Reading a minibinder's interface with CcgAII, step by step

The target is the CcgAII protein from Enterobacteriaceae, or possibly one domain of it: MSDTVLDNNLRTQFNDISKRIMPMCGLIYELYQQRFSVEIDSVIDALPIAEREFALELARNEFDYLSLSERETQIQDFREDGLCSHGLDPDCCPCGCGM

The starting design is a three-helix minibinder of 71 residues: SPYLDGLKQYFKEKLEAYAKDYAKLRADMKDHRDAVRAAWKAASSDELKQQVKDMVFELNDLYNEIIAANQ

Folding the sequences together gives this model.
Amino acid sequence: MSDTVLDNNLRTQFNDISKRIMPMCGLIYELYQQRFSVEIDSVIDALPIAEREFALELARNEFDYLSLSERETQIQDFREDGLCSHGLDPDCCPCGCGM
Amino acid sequence: SPYLDGLKQYFKEKLEAYAKDYAKLRADMKDHRDAVRAAWKAASSDELKQQVKDMVFELNDLYNEIIAANQ
């Protein structure tokens, strides 16, 4: 598969996933980023090994993808700052994290 | 309020137009997160914190209402 065809197919697929996830997250960026990135993990795991690095670079550079370990670090950094897993004060998070 | 009605129409148009590129919407969501953190940190009283919380929850409800209108 040519790099241009692979690139176009991946962009279409990633945009379709984003379109499905975005309405489900409220106005909460980190919730979107975390859910989107879980879906991207599944897509990448299903790709031929030769295509995976290209897909990861695209997802990172243009779609705000974070790997599992990067998401775990993000949540830990939030916790150290007194924030919920969505990067907000728990009492200010629309998900009800301060309940 | 005319301001909230304008914001609702703005988000509706953005969601309807986002066929292949949500990058601007993501940037707007990040800006919102940064503004909320800054406002919460600057709120020096329980009353001011409640105002920040009310605005955050109201904007979240507006976002969800717009999404339902596009189903």
């Amino acid at each position: 598969m040519s790099d241009t065809v692979l690139d176009n197919n991946l962009r279409t697929q990633f945009n379709d996933i984003s379109k499905r996830i975005m309405p489900m997250c409220g106005l909460i960026y980190e919730l979107y980023q975390q859910r989107f990135s879980v879906e991207i993990d599944s897509v990448i795991d299903a790709l031929p090994i030769a295509e995976r690095e290209f897909a990861l670079e695209l997802a990172r550079n243009e779609f705000d993808y974070l790997s599992l370990s990067e998401r775990e670090t993000q949540i830990q950094d939030f916790r150290e700052d007194g924030l919920c897993s969505h990067g907000l004060d728990p009492d200010c998070c629309p998900c009800g994290c301060g309940m | 309020s005319p301001y909230l009605d304008g914001l609702k129409q703005y988000f509706k148009e953005k969601l309807e137009a986002y066929a292949k590129d949500y990058a601007k919407l993501r940037a707007d969501m990040k800006d919102h997160r940064d503004a909320v953190r800054a406002a919460w940190k600057a709120a020096s009283s329980d009353e001011l914190k409640q105002q920040v919380k009310d605005m955050v929850f109201e904007l979240n409800d507006l976002y969800n209402e717009i999404i339902a209108a596009n189903q």

The site on the target centers on Met22, Pro23 and a loop running from Gly26 to Ile28. Beside these lie Tyr29, Glu30, Tyr32 and the segment from Glu62 to Asp64, and the site extends to Phe78 and the stretch from Leu83 to Pro94. The binder meets this surface mainly with its second and third helices.

All structures here are models, so every effect on binding is a prediction, not a measurement. Each step makes one or more replacements in the incumbent, the best design so far, and is compared with it.

Would N60Q, in the binder's third helix, be a gain or a loss for binding? A predicted loss. Asn60 hydrogen-bonds to the backbone of target Leu27 and rests against target Pro94. Glutamine keeps both contacts and also reaches target Gly26, while binder Tyr22 loses target Ser18. The contacts offer no clear cause, though the longer amide may fit less comfortably.

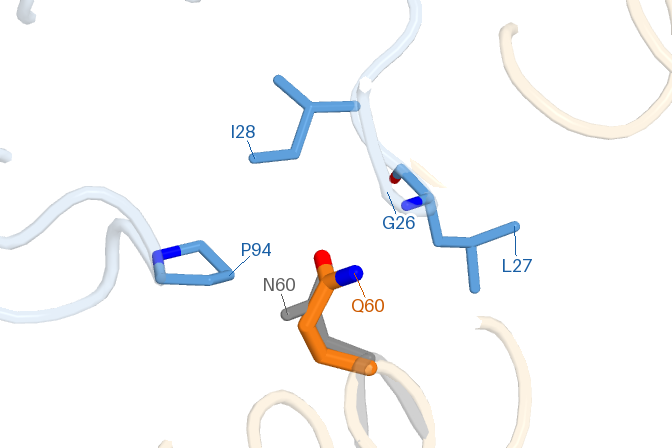
N60Q beside target Gly26, Leu27, Ile28 and Pro94, with the old side chain gray, the new one orange and target residues blue. Here and below, any dashes link polar atoms that lie close in one sampled model; the text goes by what most predictions agree on, which may be fewer bonds.

Would K20E, H32R and R33K together leave the binder binding any differently from the incumbent? Yes, far more weakly, by prediction. Binder position 20, in a loop, makes no lasting contact. In the second helix, Arg32 lies against target Leu27 as histidine does, and Lys33 keeps the salt bridge to target Glu30 while adding target Leu88. However, binder Arg26 loses target Phe63 and its salt bridge to target Asp64. That disturbance may matter, but no one replacement can be blamed.

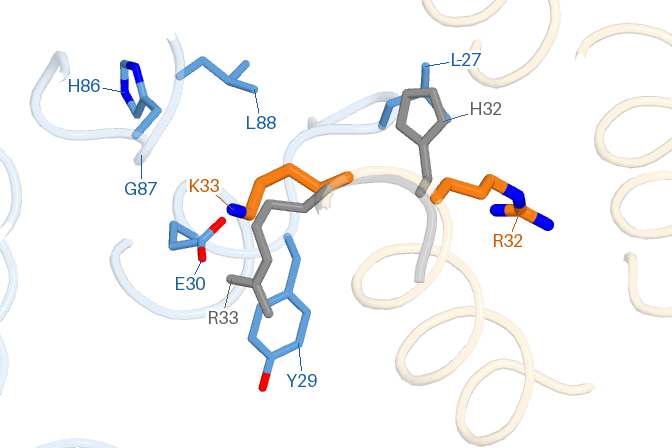
R33K and H32R with target Leu27, Tyr29, Glu30 and Leu88.

In what direction, if any, would F11L, K20P and R33M move binding? No direction; the prediction stays about level. In the first helix, Leu11 settles against target Leu27, which phenylalanine only grazes, and Pro20 stays clear of the target. Met33 trades the Glu30 salt bridge for nonpolar contact with target Ile28, Tyr29 and Leu88, while binder Lys30 loses its bridge to target Asp64. Gains and losses may be cancelling.

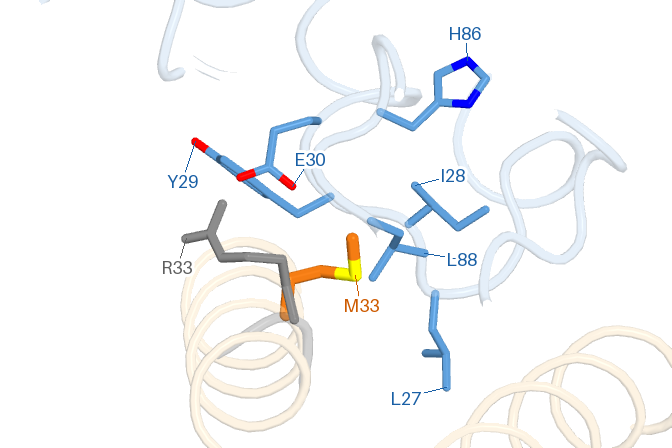
R33M with target Ile28, Tyr29, Glu30 and Leu88.

Does binding survive Y22W intact? Yes, it is predicted to be about the same. Binder Tyr22, in the second helix, covers target Ser18, Lys19 and Met22. Tryptophan keeps the last two, and its larger ring finds nothing new, so the starting design remains the incumbent.

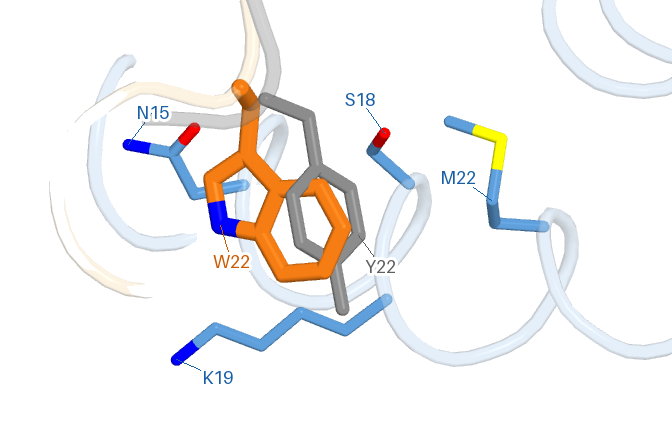
Y22W with target Ser18, Lys19 and Met22.

Do P2K, R26M and I67S leave binding intact? Yes, and they are predicted to improve it. Binder position 2 makes no lasting contact. Arg26 lies against target Tyr32 and Phe63, hydrogen-bonds to the Glu62 backbone and pairs with Asp64, whereas methionine simply nestles against target Met22 and Tyr32. Ser67 touches target Pro23 as isoleucine does, and binder Leu15 now reaches target Leu27. The credit cannot be divided, and all three replacements are carried forward.

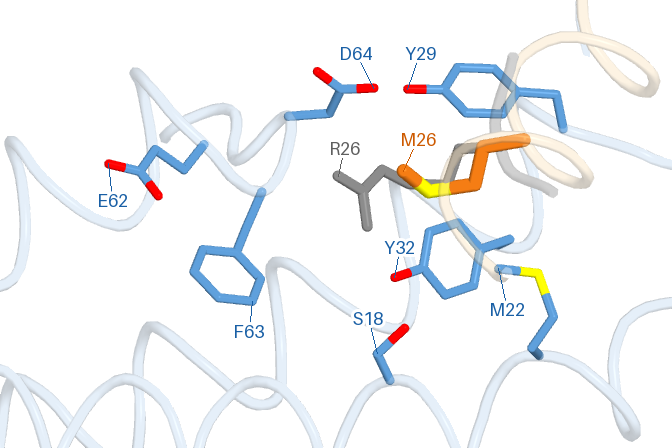
R26M with target Met22, Tyr32, Glu62, Phe63 and Asp64.

Would K30R, N64Y and S67F be a gain or a loss? A loss, in the model. Binder Arg30 keeps the bridge to target Asp64 and adds a hydrogen bond to target Tyr29. Where asparagine hardly reaches the target, Tyr64 spreads over target Met24, Cys25 and Gly26, bonding to the Gly26 backbone. Phe67 covers target Met22 as well as Pro23. Yet binder Leu15 loses target Leu27 and binder Met29 loses target Met22, so the added bulk may be unseating more central contacts.

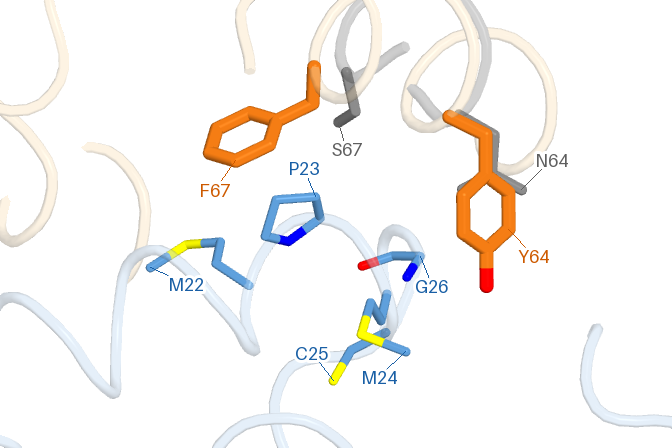
N64Y and S67F along target Met22 to Gly26.

Would D28L leave the binder binding any differently from the incumbent? Yes, it is expected to bind more strongly. Neither side chain at this second-helix position keeps contact with the target, so the effect seems indirect. Binder Arg37 gains a salt bridge to target Glu30, and binder Tyr63 reaches target Pro23. Leucine favors a helix more than aspartate does and may steady the one that presents Arg37. D28L joins the incumbent.

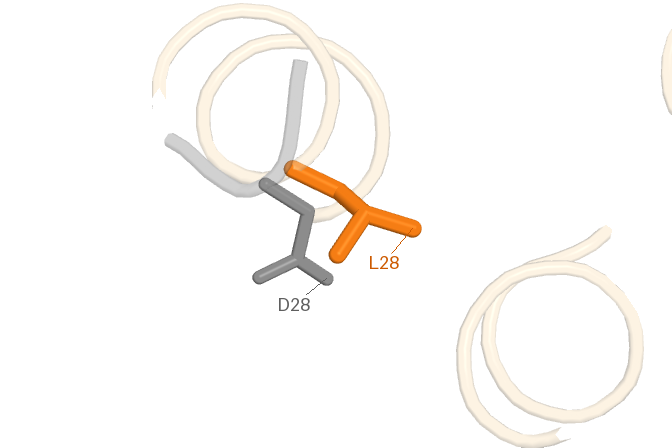
D28L, with no target residue near enough to be drawn.

In what direction, if any, would R33A move binding? Upward, by prediction. Binder Arg33 forms a salt bridge with target Glu30, while alanine merely brushes Glu30 and Tyr29. Binder Met26 gains target Phe63 and binder Lys53 gains target Cys92, although the bridge from binder Lys30 to target Asp64 goes, along with some packing on target Ile28 and Tyr29. With binder Arg37 already paired to Glu30, another long cation nearby may be more hindrance than help. R33A is kept.

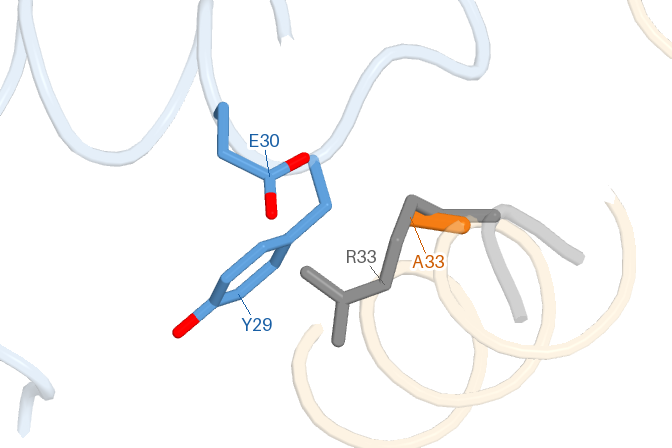
R33A with target Tyr29 and Glu30.

Does binding survive A33K intact? No, predicted binding weakens sharply. Lysine restores the salt bridge to target Glu30 and lies against target Tyr29, and binder Lys30 regains target Asp64. But binder Arg37 loses target Leu83, and binder Lys53 loses target Cys92. This single replacement supports the inference that a long positive side chain here interferes with neighboring contacts, despite the attractive charge pair.

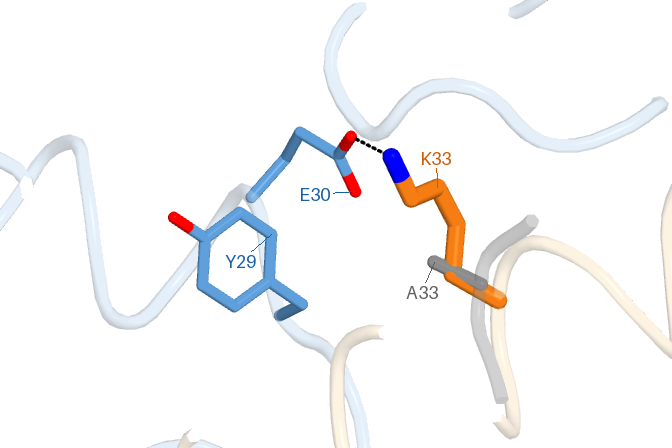
A33K with target Tyr29 and Glu30.

Does L59I, in the third helix, leave binding intact? No, it is predicted to impair it. Isoleucine makes fuller contact with target Leu27, which leucine only skims, and binder Met29 gains target Ile28 and Tyr32. However, binder Asn60 loses its hydrogen bond to the Leu27 backbone. The branch close to isoleucine's main chain may shift its neighbor, giving up a well-placed bond for extra packing.

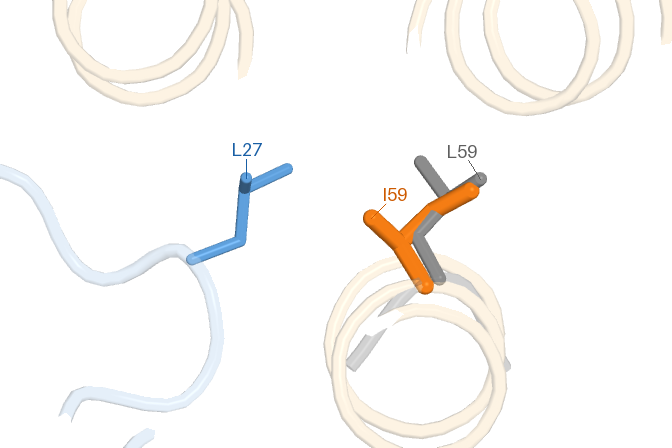
L59I beside target Leu27.

Would K30N, R37L and N64D be a gain or a loss? A large predicted loss. Binder Asn30 still touches target Tyr29, and position 64 stays at the fringe of target Gly26. The conspicuous change is at binder Arg37, which pairs with target Glu30, lies along Phe78 and Leu83, and hydrogen-bonds to the Gly87 backbone. Leucine retains just a glancing touch on Leu83. That is the likeliest cause, though it is not tested alone.

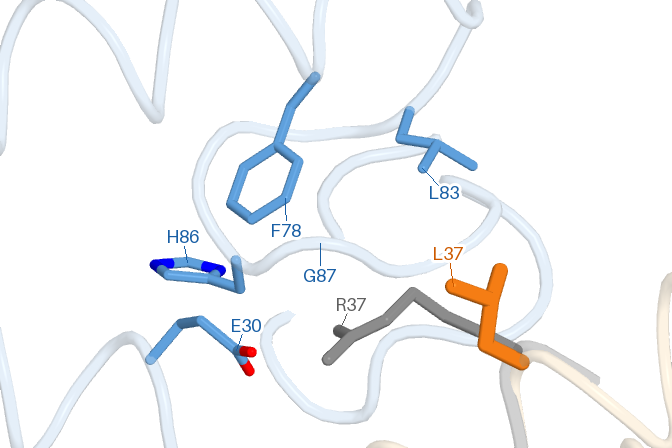
R37L with target Glu30, Phe78, Leu83 and Gly87.

Would V36G, L59D and Y63N leave the binder binding any differently? Yes, much more weakly, in the model. Binder Gly36 gives up valine's contact with target Leu88, and Asp59 puts a charge at the edge of target Leu27. Asn63 keeps target Gly26 but lacks tyrosine's contact with Leu27 and its bond to the Met22 backbone. Binder Asp34 also ends up near target Glu30, a like charge. Any of these could contribute.

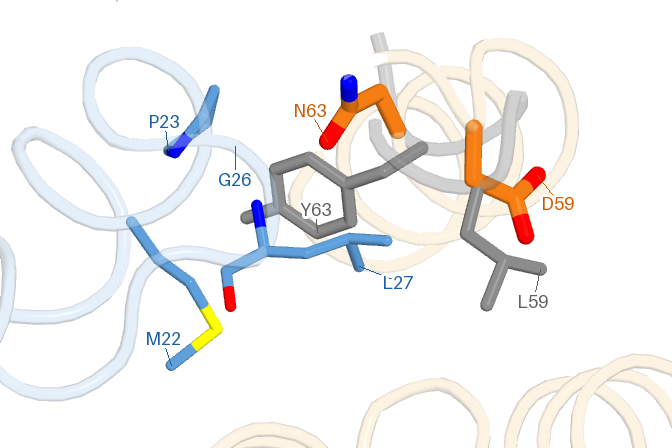
Y63N and L59D with target Met22, Pro23, Gly26 and Leu27.

In what direction, if any, would M29W, R37Q and F57I move binding? Steeply downward, by prediction, and the variant cannot be placed on the target reliably. In the incumbent, binder Met29 fits among target Met22, Leu27 and Tyr29, Arg37 holds target Glu30 and Gly87, and Phe57 covers target Cys92 and Pro94. Crowding, lost charge and a lost ring are all plausible causes, but there are no trustworthy new contacts to check.

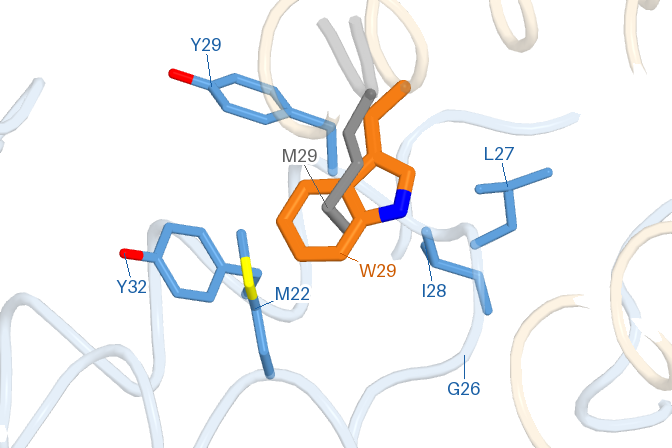
M29W with target Met22, Leu27, Tyr29 and Tyr32.

Does binding survive L15Q, K30E and H32Q intact? No, it is predicted to weaken greatly, again without a dependable pose. Binder Leu15 and His32 both rest on target Leu27, and binder Lys30 on target Tyr29. Glutamines may be poor cover for a leucine, and the new glutamate could be repelled by target Asp64, but both ideas are conjecture.

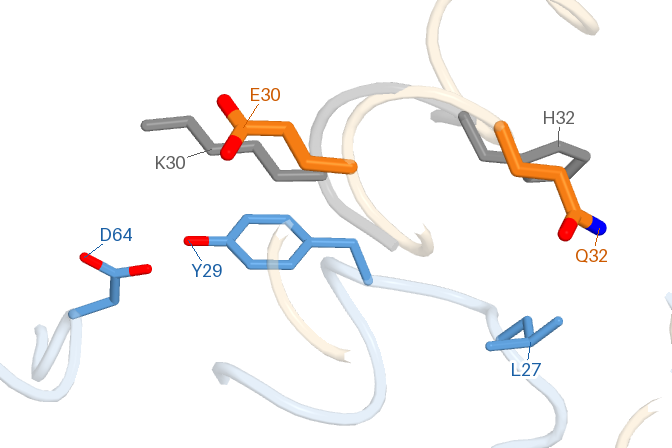
H32Q and K30E with target Leu27, Tyr29 and Asp64.

Does M26R leave binding intact? Yes, the prediction is essentially untouched. Binder Met26 now sits against target Tyr32, Phe63 and Asp64. Arginine keeps both aromatic contacts and hydrogen-bonds to target Ser18 and the Glu62 backbone. Either long side chain seems to serve, which cautions against crediting methionine for the earlier gain that came with P2K and I67S. The incumbent keeps Met26.

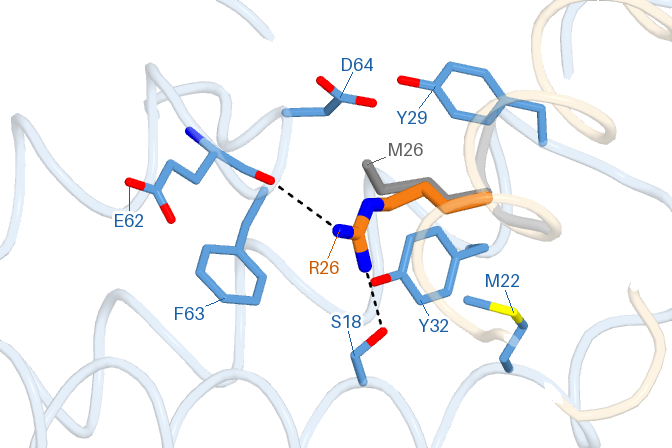
M26R with target Ser18, Tyr32, Glu62 and Phe63.

Would Y22W be a gain or a loss in the present incumbent? Neither one, by prediction. Tryptophan keeps tyrosine's contacts with target Lys19 and Met22 and this time also reaches target Pro23, with no evident benefit.

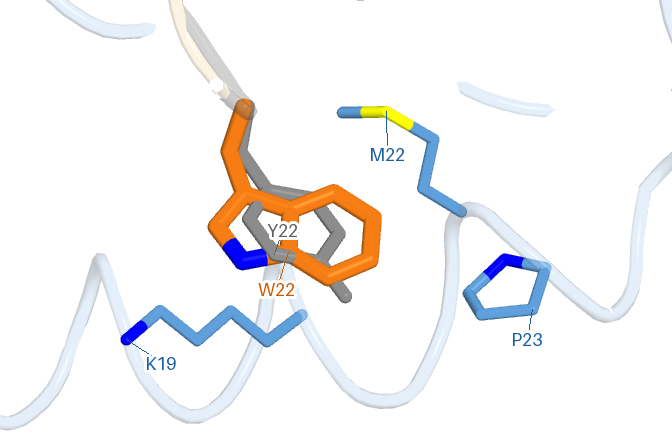
Y22W with target Lys19, Met22 and Pro23.

Would Y22L leave the binder binding any differently from the incumbent? No, essentially no differently in the model. Leucine covers target Lys19 and Met22 just as tyrosine does, and binder Tyr63 picks up target Pro23. Position 22 appears to need only a reasonably large nonpolar surface, with or without a ring. Tyr22 stays.

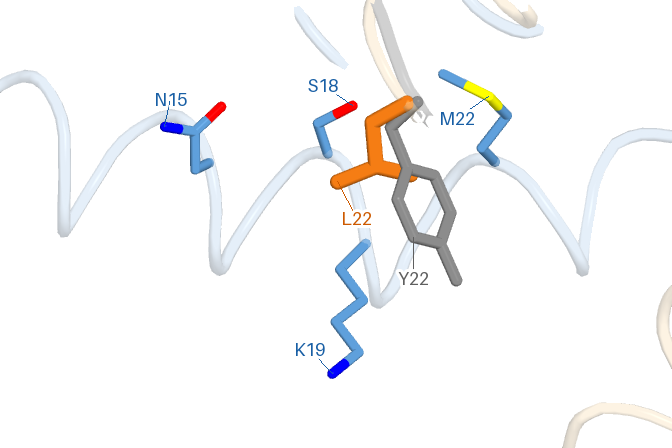
Y22L with target Ser18, Lys19 and Met22.

In what direction, if any, would R37T, W40G and S67Y move binding? Far downward, as predicted from the model. Binder Thr37 scarcely reaches target Gly87 and loses arginine's other contacts. Binder Trp40 hydrogen-bonds to target Asp89 and lies against Asp89 and Cys92, and glycine supplies none of this. Tyr67 touches target Pro23 as serine does. The two shortened side chains probably release this end of the site, though their shares are unknown.

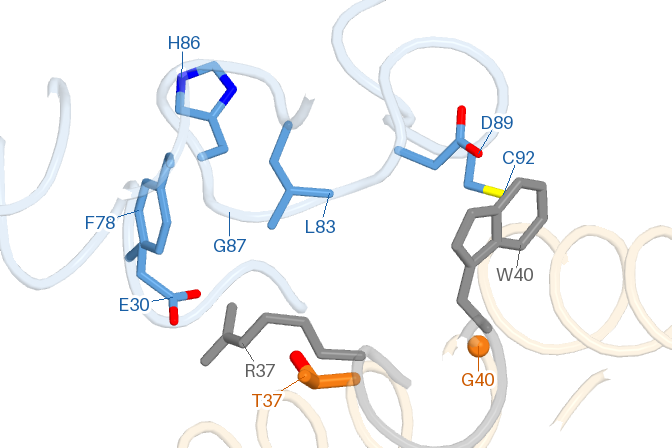
R37T and W40G with target Glu30, Phe78, Leu83, Gly87, Asp89 and Cys92.

Does binding survive K30M, R37Y and N60H intact? No, predicted binding falls steeply, and no reliable arrangement of the complex emerges. Binder Lys30, which rests on target Tyr29, loses its charge. Tyrosine cannot reproduce the salt bridge from binder Arg37 to target Glu30, and histidine may not suit the spot where binder Asn60 bonds to the target's Leu27 backbone. The causes cannot be separated.

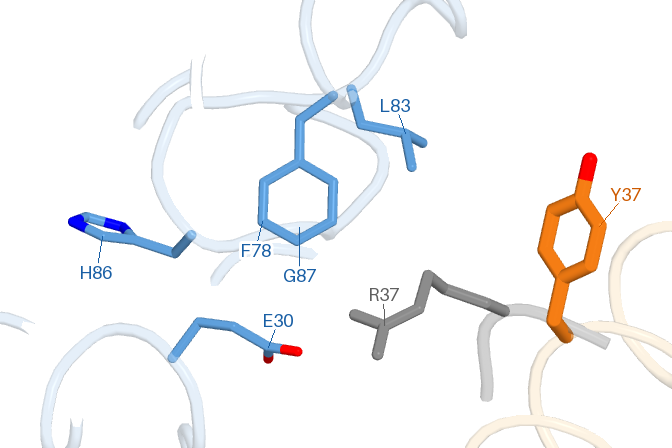
R37Y, overlaid on the incumbent's pose, with target Glu30, Phe78, Leu83 and Gly87.

The best design overall carries P2K, R26M, D28L, R33A and I67S. It has a confidently modeled interface and is predicted to bind far better than the start. Its sequence is: SKYLDGLKQYFKEKLEAYAKDYAKLMALMKDHADAVRAAWKAASSDELKQQVKDMVFELNDLYNEISAANQ

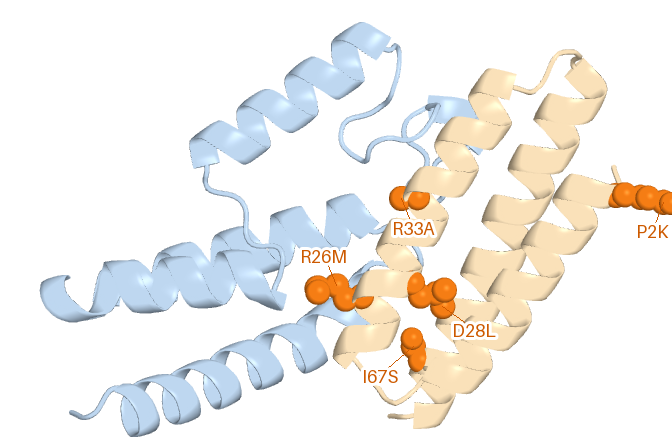
The whole final complex, with the target pale blue, the binder pale orange and the side chains that differ from the start as orange spheres.

What does this target want? The predictions favor largely nonpolar cover for target Met22 and Leu27, supplied by binder Leu15, Leu25, Met29, His32 and Tyr63, with Asn60 and Tyr63 hydrogen-bonding to the target backbone. Farther along the site they favor binder Arg37 reaching target Glu30 and Gly87, Val36 on target Leu88, Trp40 on target Asp89, and Lys53, Val56 and Phe57 around target Cys92 and Pro94. Every variant lacking Arg37 fares far worse, although each carries other replacements too, and much of this network is tested only in groups or not at all.

The predictions also favor alanine at binder position 33 and leucine over aspartate at 28. They accept tyrosine, tryptophan or leucine at 22, and methionine or arginine at 26. They argue against lysine at 33, isoleucine at 59 and glutamine at 60 and, less directly, against shrinking the main anchors or adding bulk at 64 and 67. On this target, an extra contact or salt bridge seems worth having only if the existing interface stays seated.